The target is a bacterial ATPase, possibly a single domain of it. Its binding site is a mostly helical surface with a hydrophobic centre, bordered by loops and charged residues.

Target sequence: MRRKVPQANSRLSAEVVSFIQKLRRVELFKAPGVAETIDWAGALTELDKVALDPETVSDTIGVLLKYQDDIARIGAGEGRRILDEVKAELAAAE

Starting binder, a 94-residue minibinder: SPEEEARRAREARRFMREIEREMDRMFDEIMREGVSEEDIDEFEEESIRLMIEALAKFRGSPAAKKIVRKRVAHLLAMLQLEVMIMMAELERQQ

Computed backbone of the complex, before any changes:
């Protein structure tokens, strides 16, 4: 069988992309870009995460967001709400 | 073992070349067929997903991880430039 392209189906990648899409809809002082997203994913892999969980999001969101008001807002419950939506969306697509 | 690390390093290099080729194919196809805002979004999302897959896949090998991180930095720069080019083409098509 001829290999053309890597298959990219990990739960971590799907969850991170969905989380970022939804996070960008929140009116943040500075929405995260591609570089911040990749830095965040890198940190998650260093912690051996294979999926997102609320504590991990809370503990690592400062890699993704630059402004303290944004970090505080996402940590005050919006991060968990967004993660719940991500998990529900991906579960429905399974 | 040193032999296992060398093998994973070779595997990582191949994996990263395939990601770069896929990003190039997507970019070329979009530019050839006409750029839409949806195409730019999908290109960015798929490129990010592929880079996260690489970070996750090789997290357990120091040699492979070093290779992946270096290549991901390169791919991020390419992605940002390619998105800028596609945005300019979208404006021209107006």
């Amino acid at each position: 069988m001829r290999r053309k392209v890597p298959q990219a189906n990990s739960r971590l990648s799907a969850e991170v992309v969905s989380f970022i899409q939804k996070l960008r809809r929140v009116e943040l002082f500075k929405a995260p870009g591609v570089a911040e997203t990749i830095d965040w994913a890198g940190a998650l892999t260093e912690l051996d995460k294979v999926a997102l969980d609320p504590e991990t999001v809370s503990d690592t969101i400062g890699v993704l967001l630059k402004y303290q008001d944004d970090i505080a807002r996402i940590g005050a419950g919006e991060g968990r709400r967004i993660l719940d939506e991500v998990k529900a969306e991906l579960a429905a697509a399974e | 073992s040193p032999e296992e690390e060398a093998r994973r390093a070779r595997e990582a290099r191949r994996f990263m070349r395939e990601i770069e080729r896929e990003m190039d194919r997507m970019f070329d196809e979009i530019m050839r067929e006409g750029v839409s805002e949806e195409d730019i979004d999908e290109f960015e999302e798929e490129s990010i997903r592929l880079m996260i897959e690489a970070l996750a896949k090789f997290r357990g090998s120091p040699a492979a991880k070093k290779i992946v991180r270096k290549r991901v930095a390169h791919l991020l720069a390419m992605l940002q430039l390619e998105v800028m080019i596609m945005m300019a083409e979208l404006e021209r098509q107006q």

The starting binder rests on this site through helices 2 and 3. Its nonpolar residues cover target L12, V16, V34, A35, I38 and A41, while binder E44 pairs with target R24, and binder K65 and R69 pair with target E46. All structures, and all verdicts on whether a replacement strengthens, weakens or preserves binding, are computed rather than measured. Each design is built from, and compared with, the best one so far, called the template.

## Design 1: V72A

V72A underperforms in silico and is not kept. In the template, this helix 3 valine only grazes target I38. With alanine, the binder cannot be placed reliably on the target. So light a contact hardly explains the result, though the valine's bulk may support the packing around it.

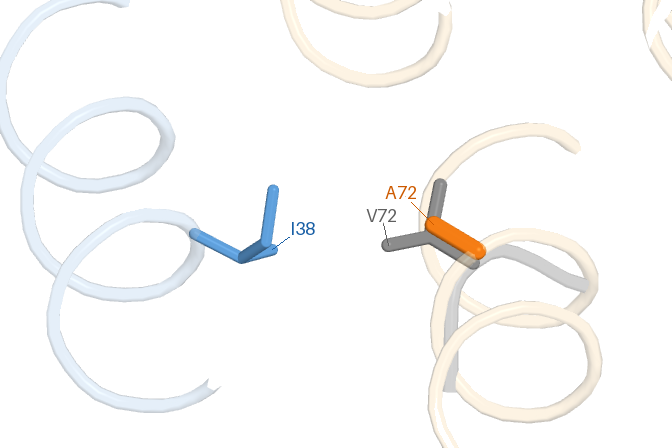
V72A beside target I38, with the old side chain in gray, the new one in orange and target residues in blue. Dashes in these pictures mark polar contacts in a single prediction; the text follows the consensus of the predictions, so the two can differ.

## Design 2: L55Q

L55Q brings a predicted loss, so leucine stays. Either side chain at this helix 2 position lightly brushes target I38, A41, G42 and T45. Elsewhere, binder E53 loses its hydrogen bond to the backbone of target N9, and binder R69 its salt bridge to target E46. A polar amide probably suits this largely nonpolar patch less well and may unsettle its neighbours.

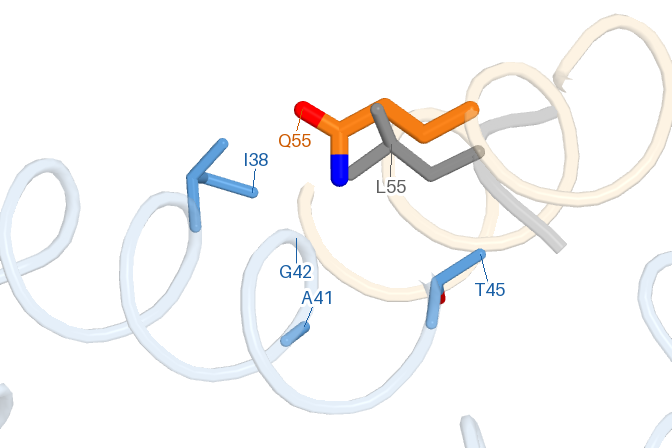
L55Q with target I38, A41, G42 and T45.

## Design 3: E53R

With E53R, the binder underperforms in silico, and the template stands. The glutamate, on helix 2, lies against target A8, N9, S10 and S13, hydrogen bonding to the backbone of N9 and S10 and to both serine side chains. The arginine variant yields no dependable model of the complex. Arginine is longer and cannot accept hydrogen bonds as a carboxylate does, which likely makes it a poor fit here.

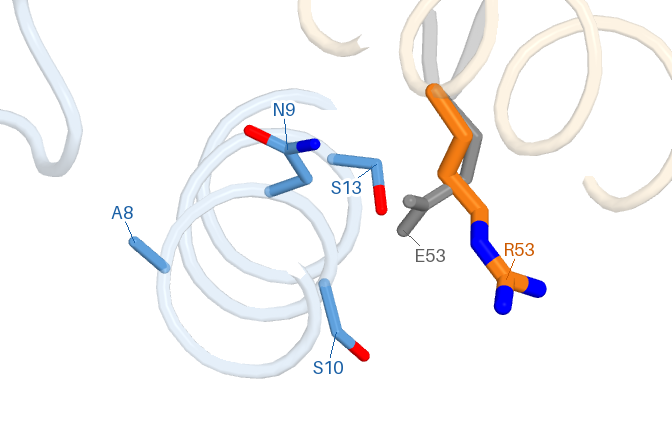
E53R with target A8, N9, S10 and S13.

## Design 4: E53D

E53D outperforms the template in silico and is carried forward. Aspartate retains the contact with target A8 and the hydrogen bonds to S10 and S13, including the one to the S10 backbone, but gives up the bond to N9 and some packing. Binder R69 also gains a hydrogen bond to the backbone of target G42. The shorter side chain may let the binder settle more comfortably, even though it touches less of the target itself.

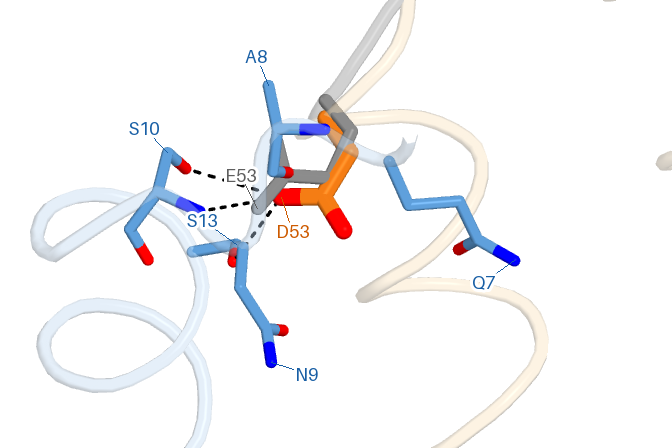
E53D with target Q7, A8, N9, S10 and S13.

## Design 5: K70R

K70R is about neutral in silico and is not adopted. Neither lysine nor arginine at this helix 3 position holds a lasting contact with the target, and the positive charge is conserved. The salt bridge from binder E44 to target R24 disappears without evident cost.

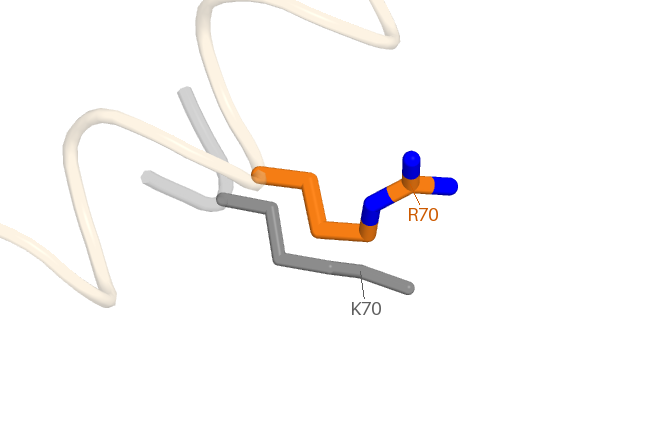
K70R, with no target residue near enough to be drawn.

## Design 6: I48K

I48K causes a large predicted loss and is discarded. The isoleucine, on helix 2, sits against target V34 in the hydrophobic centre of the site. With lysine, no convincing bound arrangement emerges. The likely reason is the cost of burying a charge against a nonpolar surface.

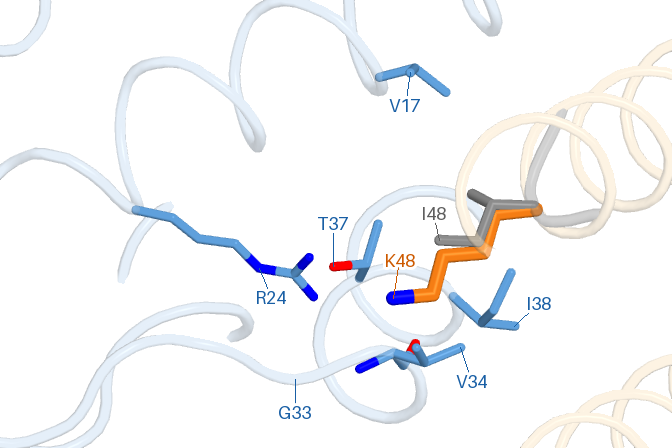
I48K laid onto the template's pose, with target V17, R24, G33, V34, T37 and I38.

## Design 7: F15Y

F15Y leaves predicted binding about where it was, and the template is unchanged. The phenylalanine on helix 1 touches target Q7, whereas tyrosine finds no consistent partner. Binder E44 also loses its salt bridge to target R24, and binder R69 its hydrogen bond to target G42. These contacts appear individually dispensable.

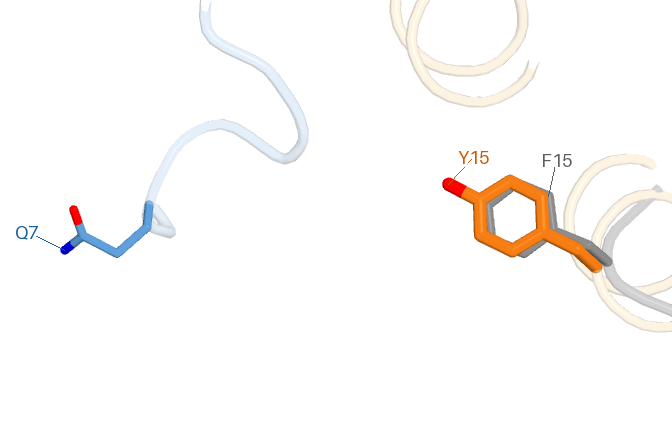
F15Y beside target Q7.

## Design 8: I48L

I48L gives a predicted gain and joins E53D in the template. Where isoleucine meets only target V34, leucine reaches V34, T37 and I38. Contacts also form from binder E22 to target V5, binder M26 to target M1, and binder V72 to target I38. Leucine has the same size and nonpolar character but branches farther from the backbone, so the benefit probably comes from a better match of shape.

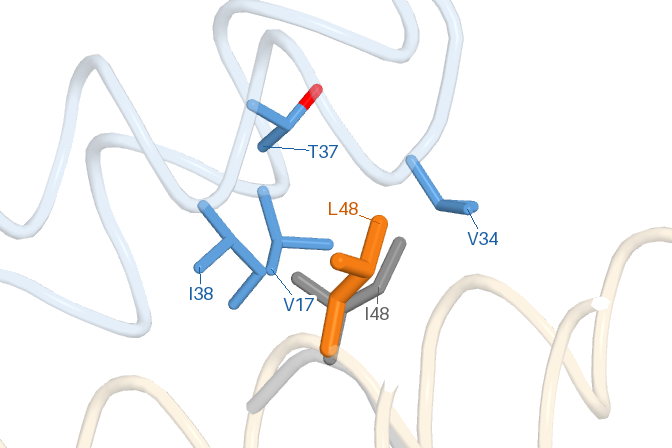
I48L with target V17, V34, T37 and I38.

## Design 9: I52V

I52V underperforms by a wide margin in silico and is dropped. From helix 2, isoleucine spans target L12, S13, V16 and A41, while valine reaches only S13 and A41. Binder R59 picks up a contact with target T45, but binder M26 and L76 lose theirs with target M1 and I38, respectively. Being a carbon smaller, valine probably leaves a hydrophobic pocket underfilled.

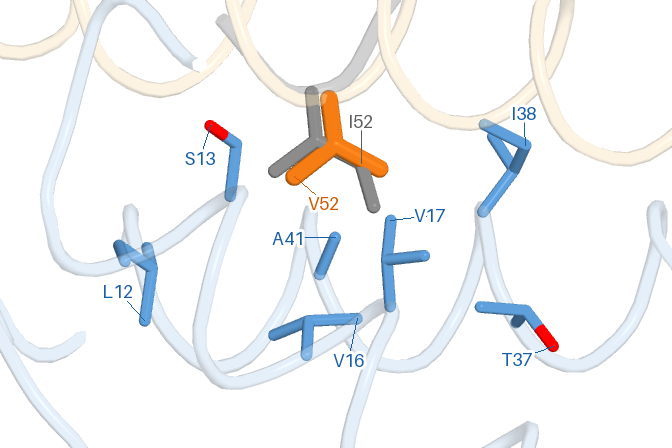
I52V with target L12, S13, V16, V17, T37, I38 and A41.

## Design 10: Q80V

A large predicted loss follows Q80V, so glutamine remains. In the template, this helix 3 residue leans on target V34, and the valine variant cannot be positioned with confidence. A nonpolar partner does not guarantee that a nonpolar replacement will help: the short, branched valine may lack the reach of glutamine.

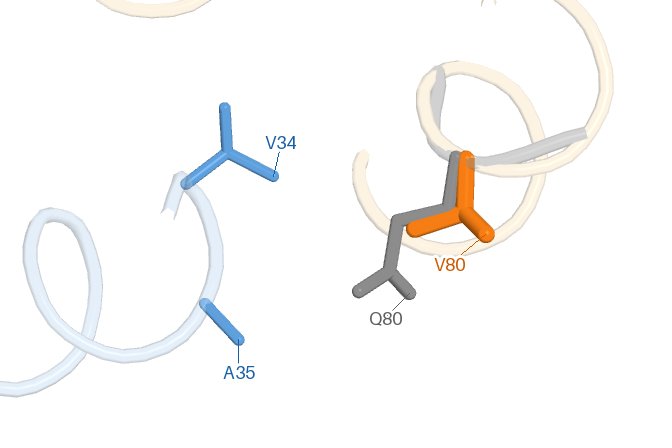
Q80V laid onto the template's pose, with target V34 and A35.

## Design 11: L76V

L76V outperforms the template in silico and is kept alongside I48L/E53D. On helix 3, valine touches target V34, A35 and I38, just as leucine does. The contacts therefore do not explain the gain, although a more compact side chain might fit the same patch with less crowding.

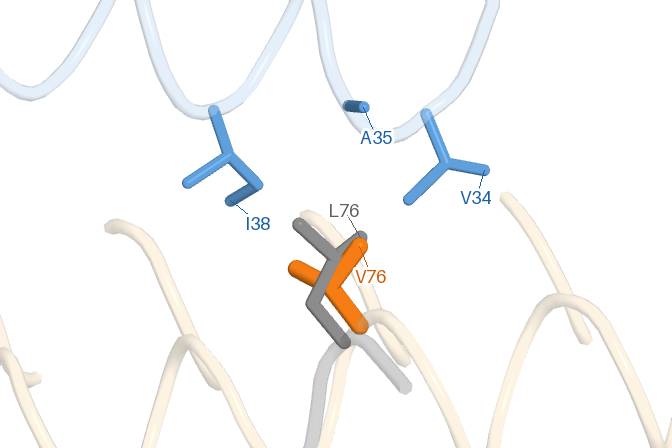
L76V with target V34, A35 and I38.

## Design 12: I52V

I52V, now made on the template carrying V76, again gives a predicted loss, though a less severe one, and is set aside. As before, valine keeps target S13 and A41 but lets go of L12 and V16. Seeing the same pattern in both backgrounds supports the idea that this pocket needs isoleucine's extra length.

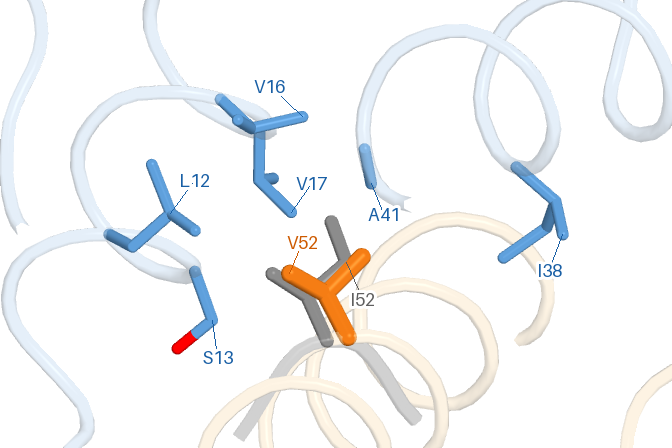
I52V with target L12, S13, V16, V17, I38 and A41.

## Design 13: F43N

F43N underperforms heavily in silico and is not retained. The phenylalanine on helix 2 has no persistent contact with the target, yet with asparagine the model gives no reliable complex. Interface contacts cannot account for this. The aromatic ring may help hold the binder's own helices together, a job for which small, polar asparagine is poorly suited.

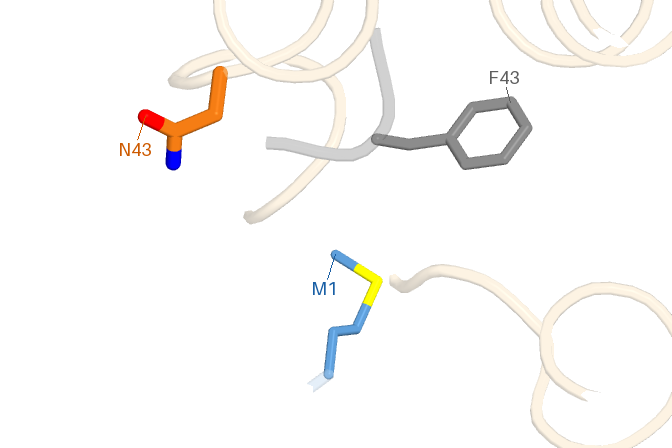
F43N laid onto the template's pose, with target M1.

## Design 14: M26G

M26G performs about level with the template in silico and is not carried forward. In the current template, this helix 1 methionine has no stable hold on the target, and glycine has none either. The binder shifts, losing the contacts of its E22 and V72 with target V5 and I38, and the salt bridge from its E29 to target R3. The shifted arrangement seems able to do without them.

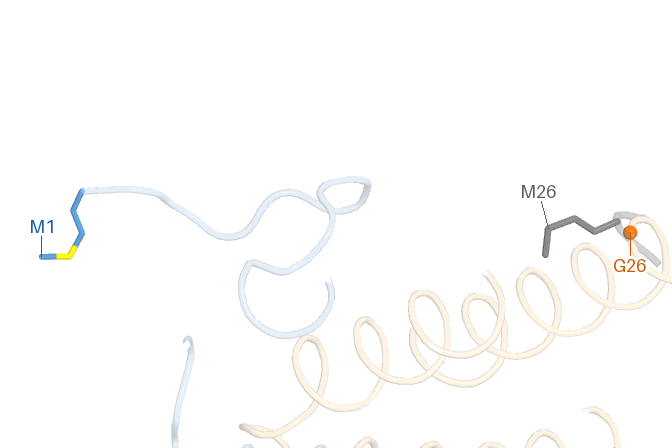
M26G beside target M1.

## Design 15: D53S

D53S produces neither a clear predicted gain nor a loss, so aspartate stays. Serine still touches target A8 and hydrogen bonds to S13, but the bonds to S10 go, as does the salt bridge between binder E29 and target R3. Taken with the glutamate and arginine results, this suggests that being short and polar matters more at position 53 than carrying a negative charge.

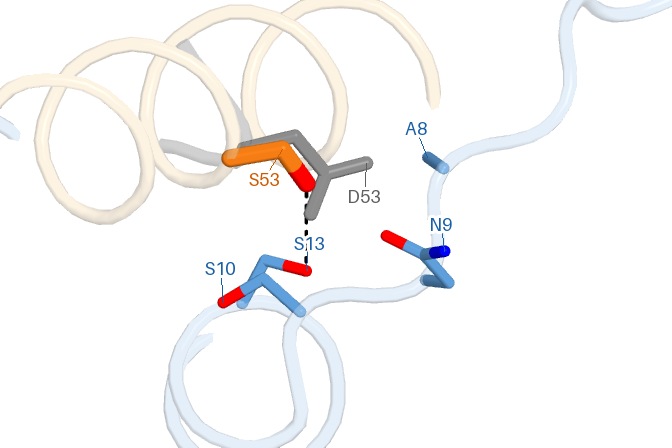
D53S with target A8, N9, S10 and S13.

## Design 16: E18I

E18I leads to a large predicted loss and is rejected. Neither residue at this helix 1 position engages the target steadily, but the binder moves. Its R49, R69 and A77 gain contacts with target A14, I38 and V34, respectively. Meanwhile its E22 and E44 part from target V5 and V34, and its E29 loses the salt bridge to target R3. The effect appears indirect, and the contacts do not reveal what causes the move.

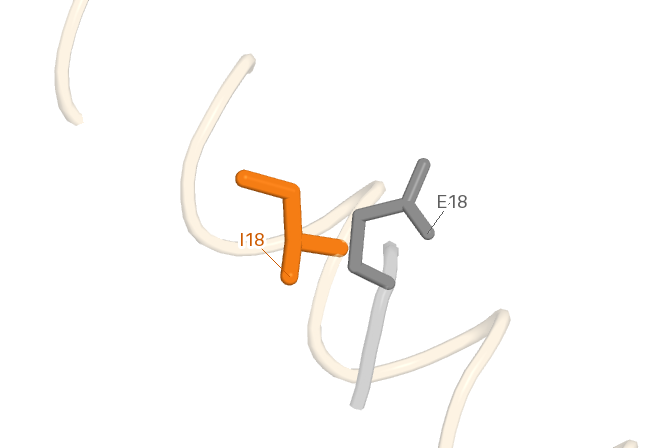
E18I with the old binder laid onto the new pose and no target residue near enough to be drawn.

## The final design

The best design is design 11, carrying I48L/E53D/L76V. It outperforms the starting binder by a wide margin in silico, and its interface is predicted with confidence.

Final sequence: SPEEEARRAREARRFMREIEREMDRMFDEIMREGVSEEDIDEFEEESLRLMIDALAKFRGSPAAKKIVRKRVAHLVAMLQLEVMIMMAELERQQ

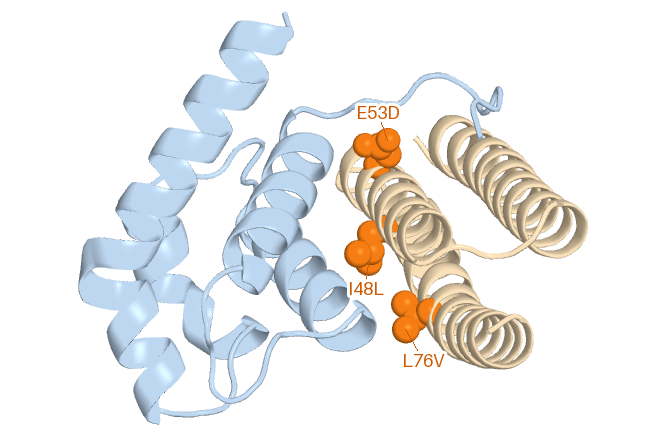
The whole final complex, with the target in pale blue, the binder in pale orange and the side chains of I48L/E53D/L76V as orange spheres.

## What the target wants from a binder

The predictions favor closely fitted nonpolar side chains at the centre of the interface. Binder position 48 does best with leucine against target V34, T37 and I38, position 52 with isoleucine reaching target L12 and V16, and position 76 with valine against target V34, A35 and I38. Around them, binder L55, V72 and Q80 are each preferred to the alternative tried.

At binder position 53, the predictions favor a short polar residue, aspartate or serine, that hydrogen bonds to target S13. The final model also has salt bridges from binder K65 and R69 to target E46, though neither position is tested directly. Those to target R3 and R24 can be lost at little predicted cost.

The changes to avoid are lysine at binder position 48, glutamine at 55, arginine at 53, and smaller side chains at 52, 72 or 80. A residue that makes no target contact is not necessarily free to change: the predictions strongly favor keeping binder F43 over asparagine and E18 over isoleucine.